# Varying a nanobody against a DUF4440 protein

An aspartate in a short loop between two β-strands marked the site, with a patch of proline, valine and isoleucine beside it. The target was a DUF4440 domain-containing protein from Roseobacteraceae, possibly just one domain of it. None of these binders was made or assayed, and all structures and binding effects are predictions.

Target sequence: MRVFALLLALVFPLTAQAQTNDTSNPIIARMAALVDAYNAQDLQAIGAIYHPEAALFAPGEAAILGREAIMQHYADAIAAGATEVQFRTFDIRPSEIMAVEIGETVVQVSGTGVVTRYMHVWEVDGDQILLTRDMYHVLGTQ

Starting nanobody: DVQLQESGGGLVQAGGSLRLSCAASGSSIANFFVGWWRQAPGKEREFVARILLGSGRKLADSVKGRFTISIDSAENTLALQMNRLKPEDTAVYYCFALSSGSYWGQGTQVTVSS

Predicted starting complex, target first:
């Protein structure tokens, strides 16, 4: 029993993304693609995740409207040292034409992990799924 | 990867019915974006019906009330029940799945005679 108690203490979940990120789910796969594109600093791949008329609602800022402005926002975040994003999807609620995804990220900003909670609206467009609304707030640092 | 195999196409008289099936290998298609597209000769491929993540379904306006899309979780198959078929429903019907990538079946011919 003492070995099991040590294993329980050692197995305390620190990386929930390994338990919740099933990329066979197309919504989770699209979020993973966004995170991978960000971590590769690939602005064109980031832009391809978003619908051309998407809106991004960052904390304390005016709405960022359209794919091009959103790509610039990501470029600015990368330039400011916001790198190494990890994510975990908690919930997905599909409807006829769209799905709502709720999750969290940890973004490294000059060695400090900034924790956010996001709500994403993904829209089906033909045979594709594109991000149309992106809203997040900061939960804290770690 | 996902492999898709359509079946159930054929020749049917107008007003008749057909049921298409698409067997999927691998993970449960209830977790996918799945659907049916069709292509008539000389026309572009067009949307017919879809299911998003097992519940969010939509049908094209031209088939509403006549076609039904469903998933058989036990058989891991996508089905298209086609009733009151019309000559304009004549096309090759393609099964589609989106998971980590996009996958298309080889297609099955549906021919509706007058």
């Amino acid at each position: 029993m003492r070995v099991f108690a040590l294993l329980l203490a050692l197995v305390f979940p620190l990386t929930a993304q390994a338990q919740t990120n099933d990329t066979s789910n197309p919504i989770i796969a699209r979020m993973a693609a966004l995170v991978d594109a960000y971590n590769a600093q690939d602005l064109q791949a980031i832009g391809a995740i978003y619908h051309p008329e998407a809106a991004l609602f960052a904390p304390g800022e005016a709405a960022i409207l359209g794919r091009e402005a959103i790509m610039q926002h990501y470029a600015d975040a990368i330039a400011a040292g916001a790198t190494e994003v990890q994510f975990r999807t908690f919930d997905i609620r599909p409807s006829e034409i769209m799905a709502v995804e709720i999750g969290e990220t940890v973004v490294q900003v000059s060695g400090t992990g900034v924790v956010t909670r996001y709500m994403h609206v993904w829209e089906v467009d033909g045979d594709q799924i594109l991000l149309t609304r992106d809203m997040y707030h900061v939960l804290g640092t770690q | 990867d996902v492999q898709l195999q359509e079946s159930g196409g054929g020749l049917v008289q107008a007003g008749g019915s057909l049921r298409l099936s698409c067997a999927a290998s691998g993970s449960s298609i209830a977790n996918f974006f799945v659907g049916w597209w069709r292509q008539a000769p000389g026309k572009e491929r067009e949307f017919v019906a879809r299911i998003l993540l097992g519940s969010g379904r939509k049908l094209a306006d031209s088939v509403k009330g006549r076609f039904t899309i469903s998933i058989d979780s036990a058989e891991n198959t996508l089905a298209l029940q086609m009733n009151r078929l019309k000559p304009e429903d004549t096309a090759v019907y393609y099964c589609f799945a989106l998971s980590s990538g996009s996958y298309w079946g080889q297609g099955t011919q549906v021919t509706v005679s007058s």

Numbering is sequential along each chain, not an antibody scheme. Initially, the target aspartate, D127, lay against nanobody F33, W37 and F96. CDR2 covered target P94 and E96, while CDR1 and CDR3 reached target S24. Mutations refer to the nanobody, and each variant was built on and compared with the baseline, the best design up to then.

## 1. G56→N + L98→I + S99→K

G56 in CDR2 grazed target S95 and E96. In CDR3, L98 rested on target P26 and I129, and S99 on target S24. The combination was predicted to impair binding severely. No reliable pose emerged; a branched isoleucine or long lysine may have crowded CDR3, but the effects could not be separated.

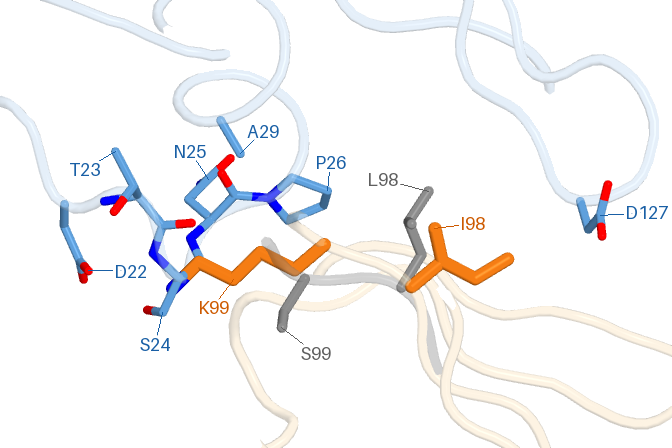
S99→K and L98→I, overlaid on the baseline pose near target S24 and P26, with old side chains gray, new ones orange and target residues blue. These views use one predicted model apiece and draw its polar contacts as dashes; the description keeps to bonds found in a majority of the models.

## 2. S99→A

This mutation removed only the hydroxyl from the serine against target S24. It was computed to be highly unfavorable, leaving no dependable complex. That polar loop of the target probably suits a small hydrogen-bonding partner.

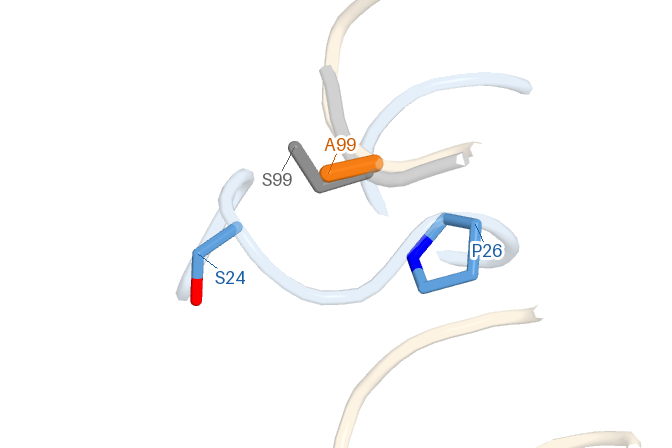
S99→A beside target S24 and P26.

## 3. F33→L + S99→Q + S100→T

F33 in CDR1 lay across target V124, D127 and I129. S99 met target S24, and S100 brushed target T23, S24 and A29. Predicted binding suffered badly, and the nanobody's placement became uncertain. Given variant 2, losing S99 could have been enough.

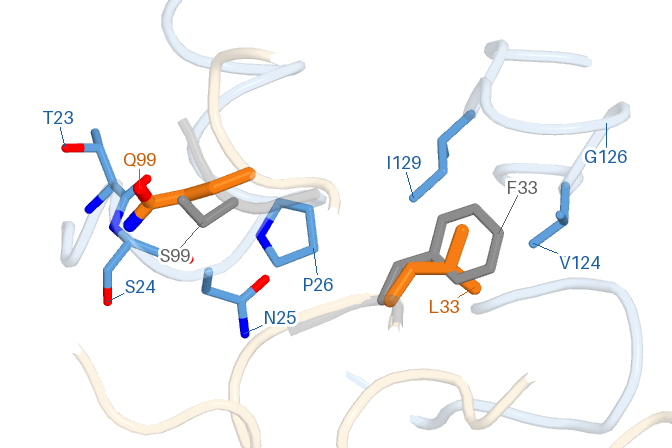
F33→L and S99→Q on the baseline pose, near target S24, V124 and I129.

## 4. L52→I + S55→N + G56→D

Within CDR2, L52 contacted target P94, M98 and V124, while S55 skimmed target P94 and G56 skimmed target S95 and E96. These mutations proved very unfavorable in the computation, with no convincing pose. Repulsion between the new aspartate and target E96 was one possible cause.

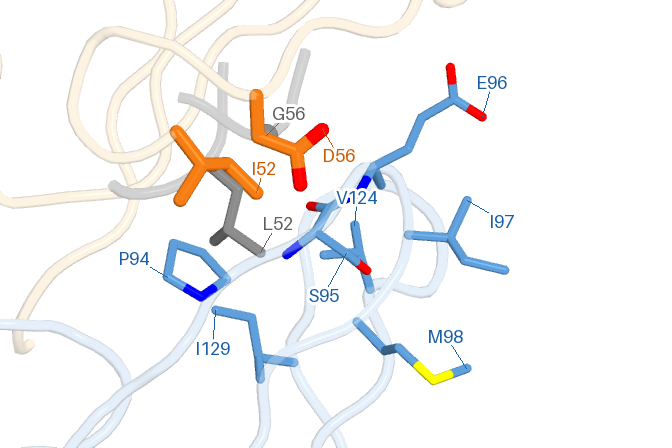
L52→I and G56→D on the baseline pose, near target P94, E96 and V124.

## 5. R50→K

R50 in CDR2 hydrogen-bonded to the backbone of target E96 and leaned on target V124. Lysine was predicted to impair binding greatly, and the complex lost its definition. Charge alone apparently did not suffice: arginine's longer reach and flat guanidinium group may be needed to make both contacts.

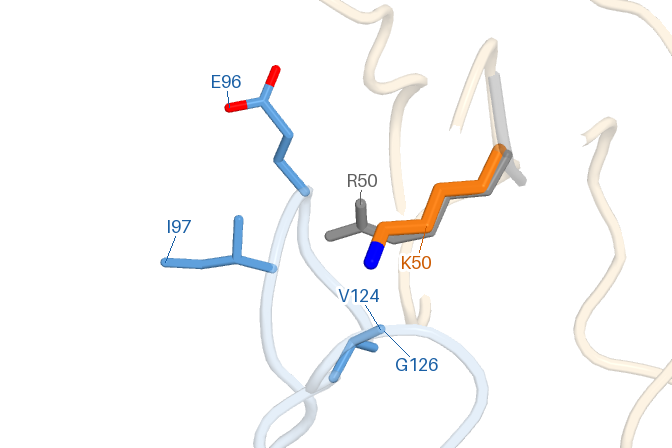
R50→K on the baseline pose, beside target E96 and V124.

## 6. S27→G + F33→M + L53→R

S27 had a glancing contact with target S24, F33 covered target V124, D127 and I129, and L53 sat against target P26 and P94. The computed effect was strongly unfavorable. Without a trustworthy pose the cause stayed open, although proline rings offer little to a charged arginine.

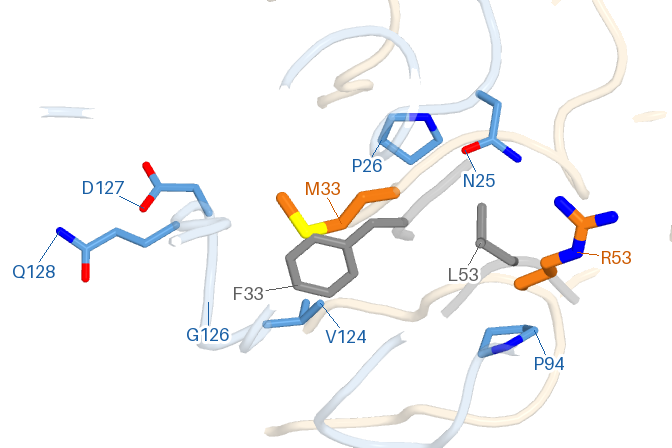
F33→M and L53→R among target P26, P94 and V124.

## 7. R50→N + L52→V + F96→H

R50 bonded to the target's E96 backbone, L52 met target P94, M98 and V124, and F96 in CDR3 abutted target D127. Together the mutations were predicted to impair binding heavily. No firm pose was found, plausibly because asparagine was too short to replace R50.

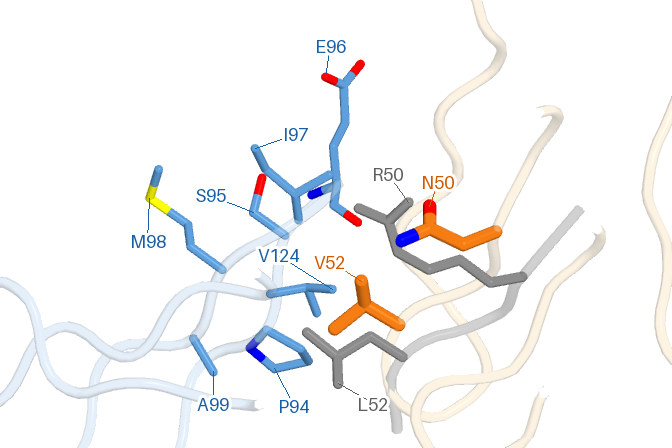
L52→V and R50→N near target P94, E96 and V124.

## 8. L52→A + L53→D + S55→L

All of the original residues touched target P94, S55 only lightly; L52 also reached target M98 and V124, and L53 target P26. This variant was computed to be much less favorable than the baseline and had no settled orientation. Burying a carboxylate against the prolines may have been costly, though it was not tested alone.

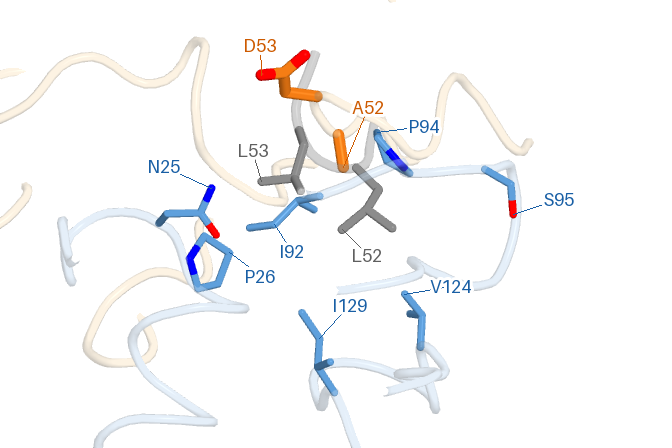
L52→A and L53→D on the baseline pose, near target P26, P94 and V124.

## 9. F32→R + G56→S + S100→G

F32 in CDR1 rested on target S24. G56 lay at the edge of target S95 and E96, and S100 at the edge of target T23, S24 and A29. Binding was predicted to be far poorer. No credible complex remained to show which mutation mattered.

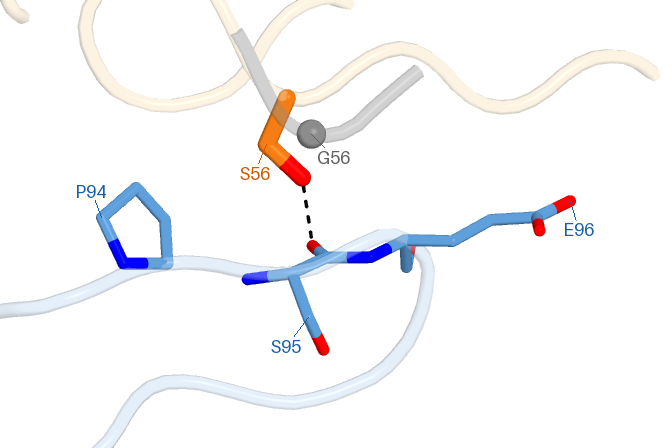
G56→S beside target P94, S95 and E96.

## 10. G56→K

Here the glycine grazing target S95 and E96 gained a long, positive side chain. The prediction was sharply unfavorable, with no reliable docking. Despite the nearby glutamate, there may have been too little room for lysine.

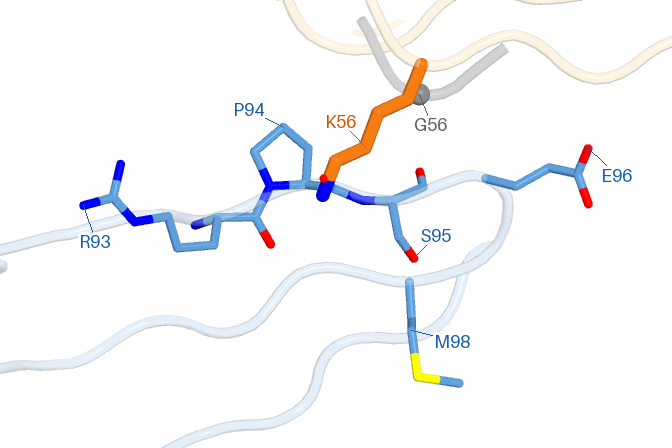
G56→K on the baseline pose, near target P94, S95 and E96.

## 11. G56→A

The same glycine, marginally in contact with target S95 and E96, gained a methyl group. This was predicted to improve binding, and the variant became the baseline. A56 nestled against target P94 and S95, although L52 lost touch with target V124. The methyl probably filled a small gap poorly suited to larger or polar groups, and may have steadied the loop.

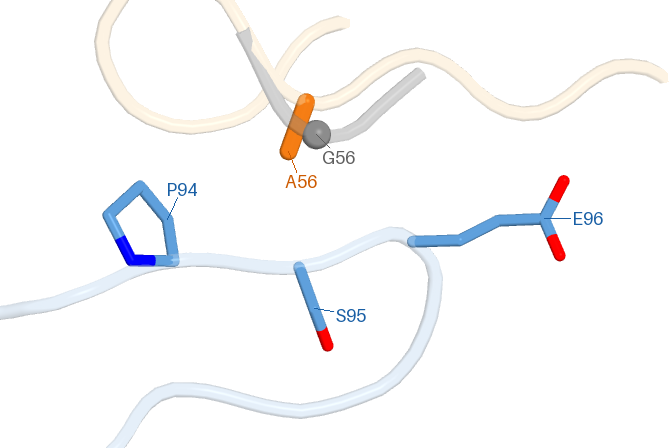
G56→A with target P94, S95 and E96.

## 12. F32→N

The aromatic ring against target S24 was exchanged for a small amide. The mutation was computed to be unfavorable, so the baseline kept only G56→A. N32 merely brushed target S24 and P26, suggesting that packing had been lost without compensation.

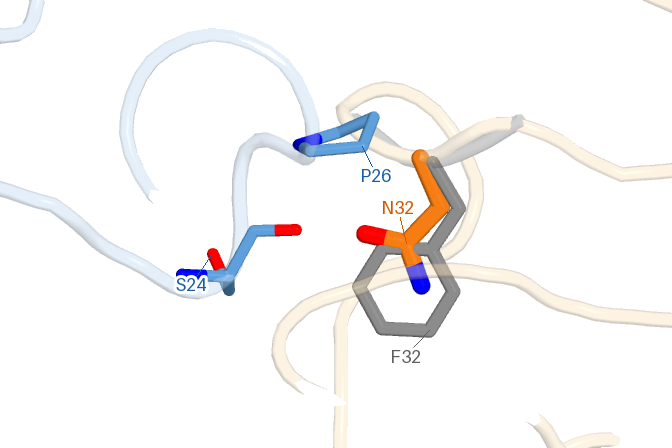
F32→N near target S24 and P26.

## 13. F32→G + F96→I + S100→N

F32 lay on target S24 and F96 on target D127, while S100 skirted target T23, S24 and A29. A large impairment of binding was predicted. G32 and N100 made only faint contacts, and I96 made no persistent one.

The interface also shifted. F33 left target D127 and I129 for P26, and R50 came off target V124. A new salt bridge from nanobody K64 to target E96, and L98 meeting target D127, apparently could not offset the loss of aromatic packing.

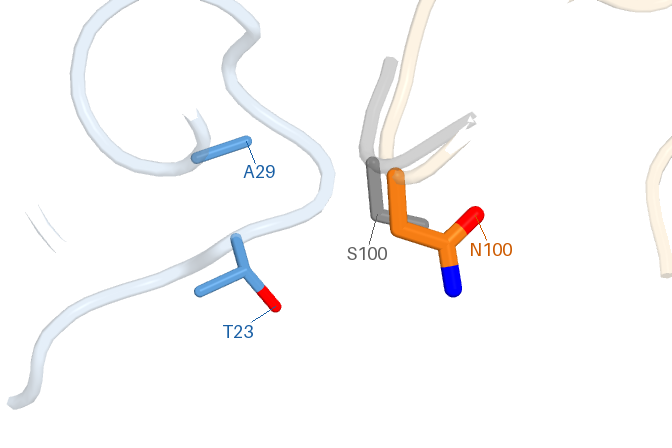
S100→N near target T23 and A29.

## 14. F32→N + F33→I + S55→V

F32 contacted target S24, F33 spanned target V124, D127 and I129, and S55 just reached target P94. The set was computed to be favorable and was carried forward alongside A56.

N32 now hydrogen-bonded to the target's S24 backbone, as did S99 in place of its earlier packing. I33 settled on target P26 and V55 on target P94, both good nonpolar matches. L52 regained target V124 and L98 picked up target Q128, while K58 slipped off target E96. Since F32→N alone had been unfavorable, its partners presumably helped, perhaps by letting CDR1 reseat.

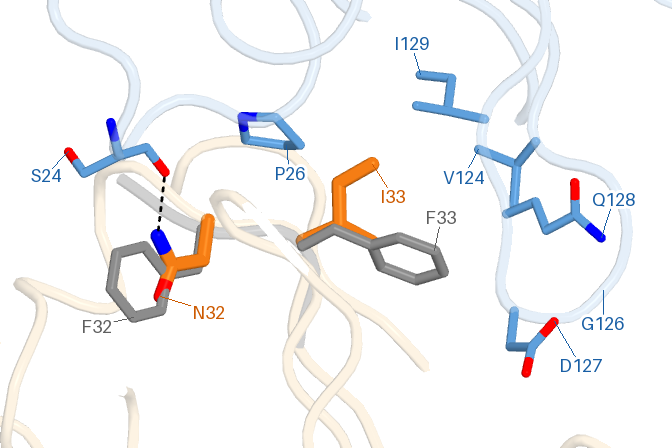
F33→I and F32→N with target S24, P26, V124 and D127.

## 15. R50→K

On the new baseline, R50 still engaged the target's E96 backbone and V124. Once more lysine was predicted to impair binding drastically, leaving the pose unresolved. The need for arginine's geometry seemed to have survived the changes around it.

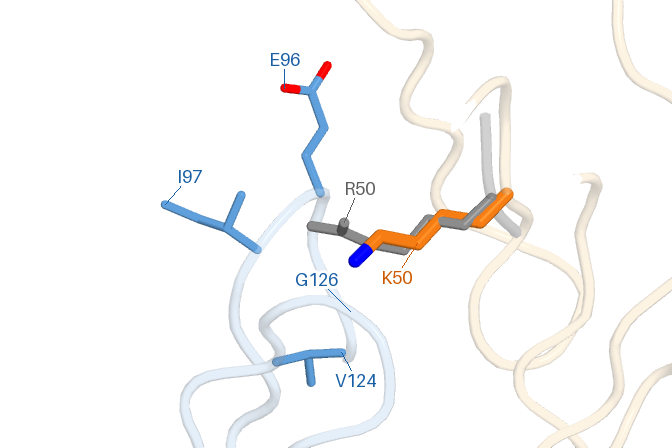
R50→K near target E96 and V124.

## 16. S28→D + L52→S + F96→W

S28 in CDR1 had no lasting contact, L52 lay on target P94 and V124, and F96 bordered target D127. The prediction was for improved binding, and all these mutations entered the baseline.

D28 stayed clear of the target, S52 only grazed target P94 and S95, and K58 returned to target E96. W96 stayed against target D127, where its broader ring may have fitted better, but the contacts did not single out a cause. Leucine at position 52 was evidently dispensable in this setting.

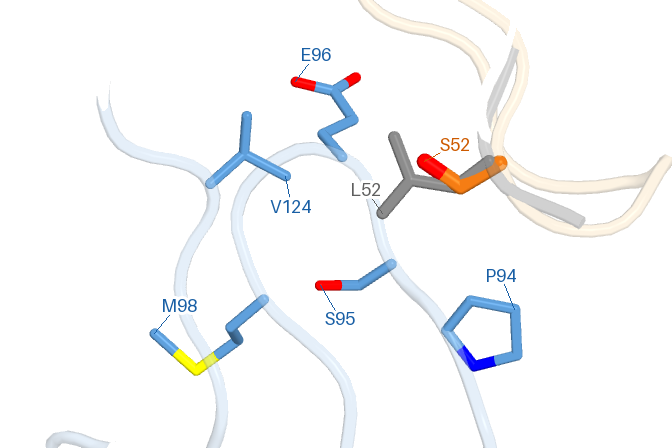
L52→S near target P94, S95 and V124.

## 17. R50→L + R57→K + K58→Y

R50 held the target's E96 backbone and V124, R57 brushed target E96, and K58 lay along target E96 and I97. Computation rated the variant as very unfavorable, with no dependable pose. Leucine could not supply the arginine's hydrogen bond, and less positive charge beside the glutamate may have added to the cost.

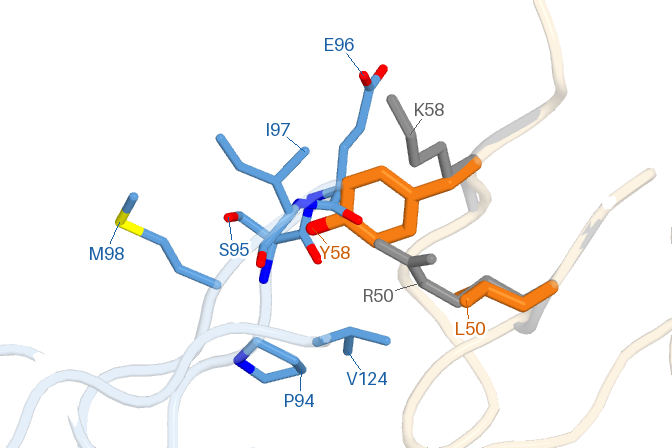
K58→Y and R50→L on the baseline pose, near target E96, I97 and V124.

## The resulting design

Variant 16 was the best overall, carrying S28→D + F32→N + F33→I + L52→S + S55→V + G56→A + F96→W. Its interface was modelled with confidence, and its predicted binding was far better than that of the starting nanobody.

Final nanobody: DVQLQESGGGLVQAGGSLRLSCAASGSDIANNIVGWWRQAPGKEREFVARISLGVARKLADSVKGRFTISIDSAENTLALQMNRLKPEDTAVYYCWALSSGSYWGQGTQVTVSS

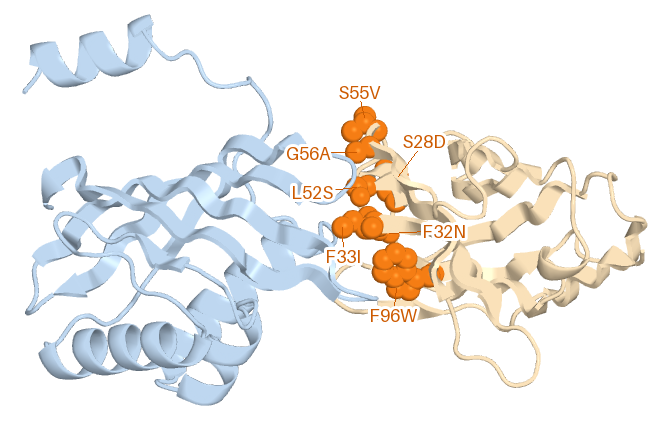
The final complex, with the target pale blue, the nanobody pale orange and side chains differing from the start as orange spheres.

## What this target wants

The predictions favored arginine at nanobody position 50, reaching the target's E96 backbone and V124, with K58 along target E96 and I97. They also favored serine at position 99, bonded to the target's S24 backbone. N32 bonded there too, but was favorable only in company with I33 and V55.

The target's prolines were best served by aliphatic side chains: nanobody L53, V55 and a small A56 around target P94, and I33 and L98 on target P26, with L98 extending to target Q128 and I129. Target D127 ended up flanked by aromatic rings, from nanobody W96 and the framework's W37 and W104.

The clearest predicted liabilities, each seen in isolation, were lysine at nanobody position 50 or 56, alanine at 99, and asparagine at 32 on its own. More tentatively, since the evidence came from combinations, the predictions argued against a charge at position 53 or a nonaromatic side chain at 96.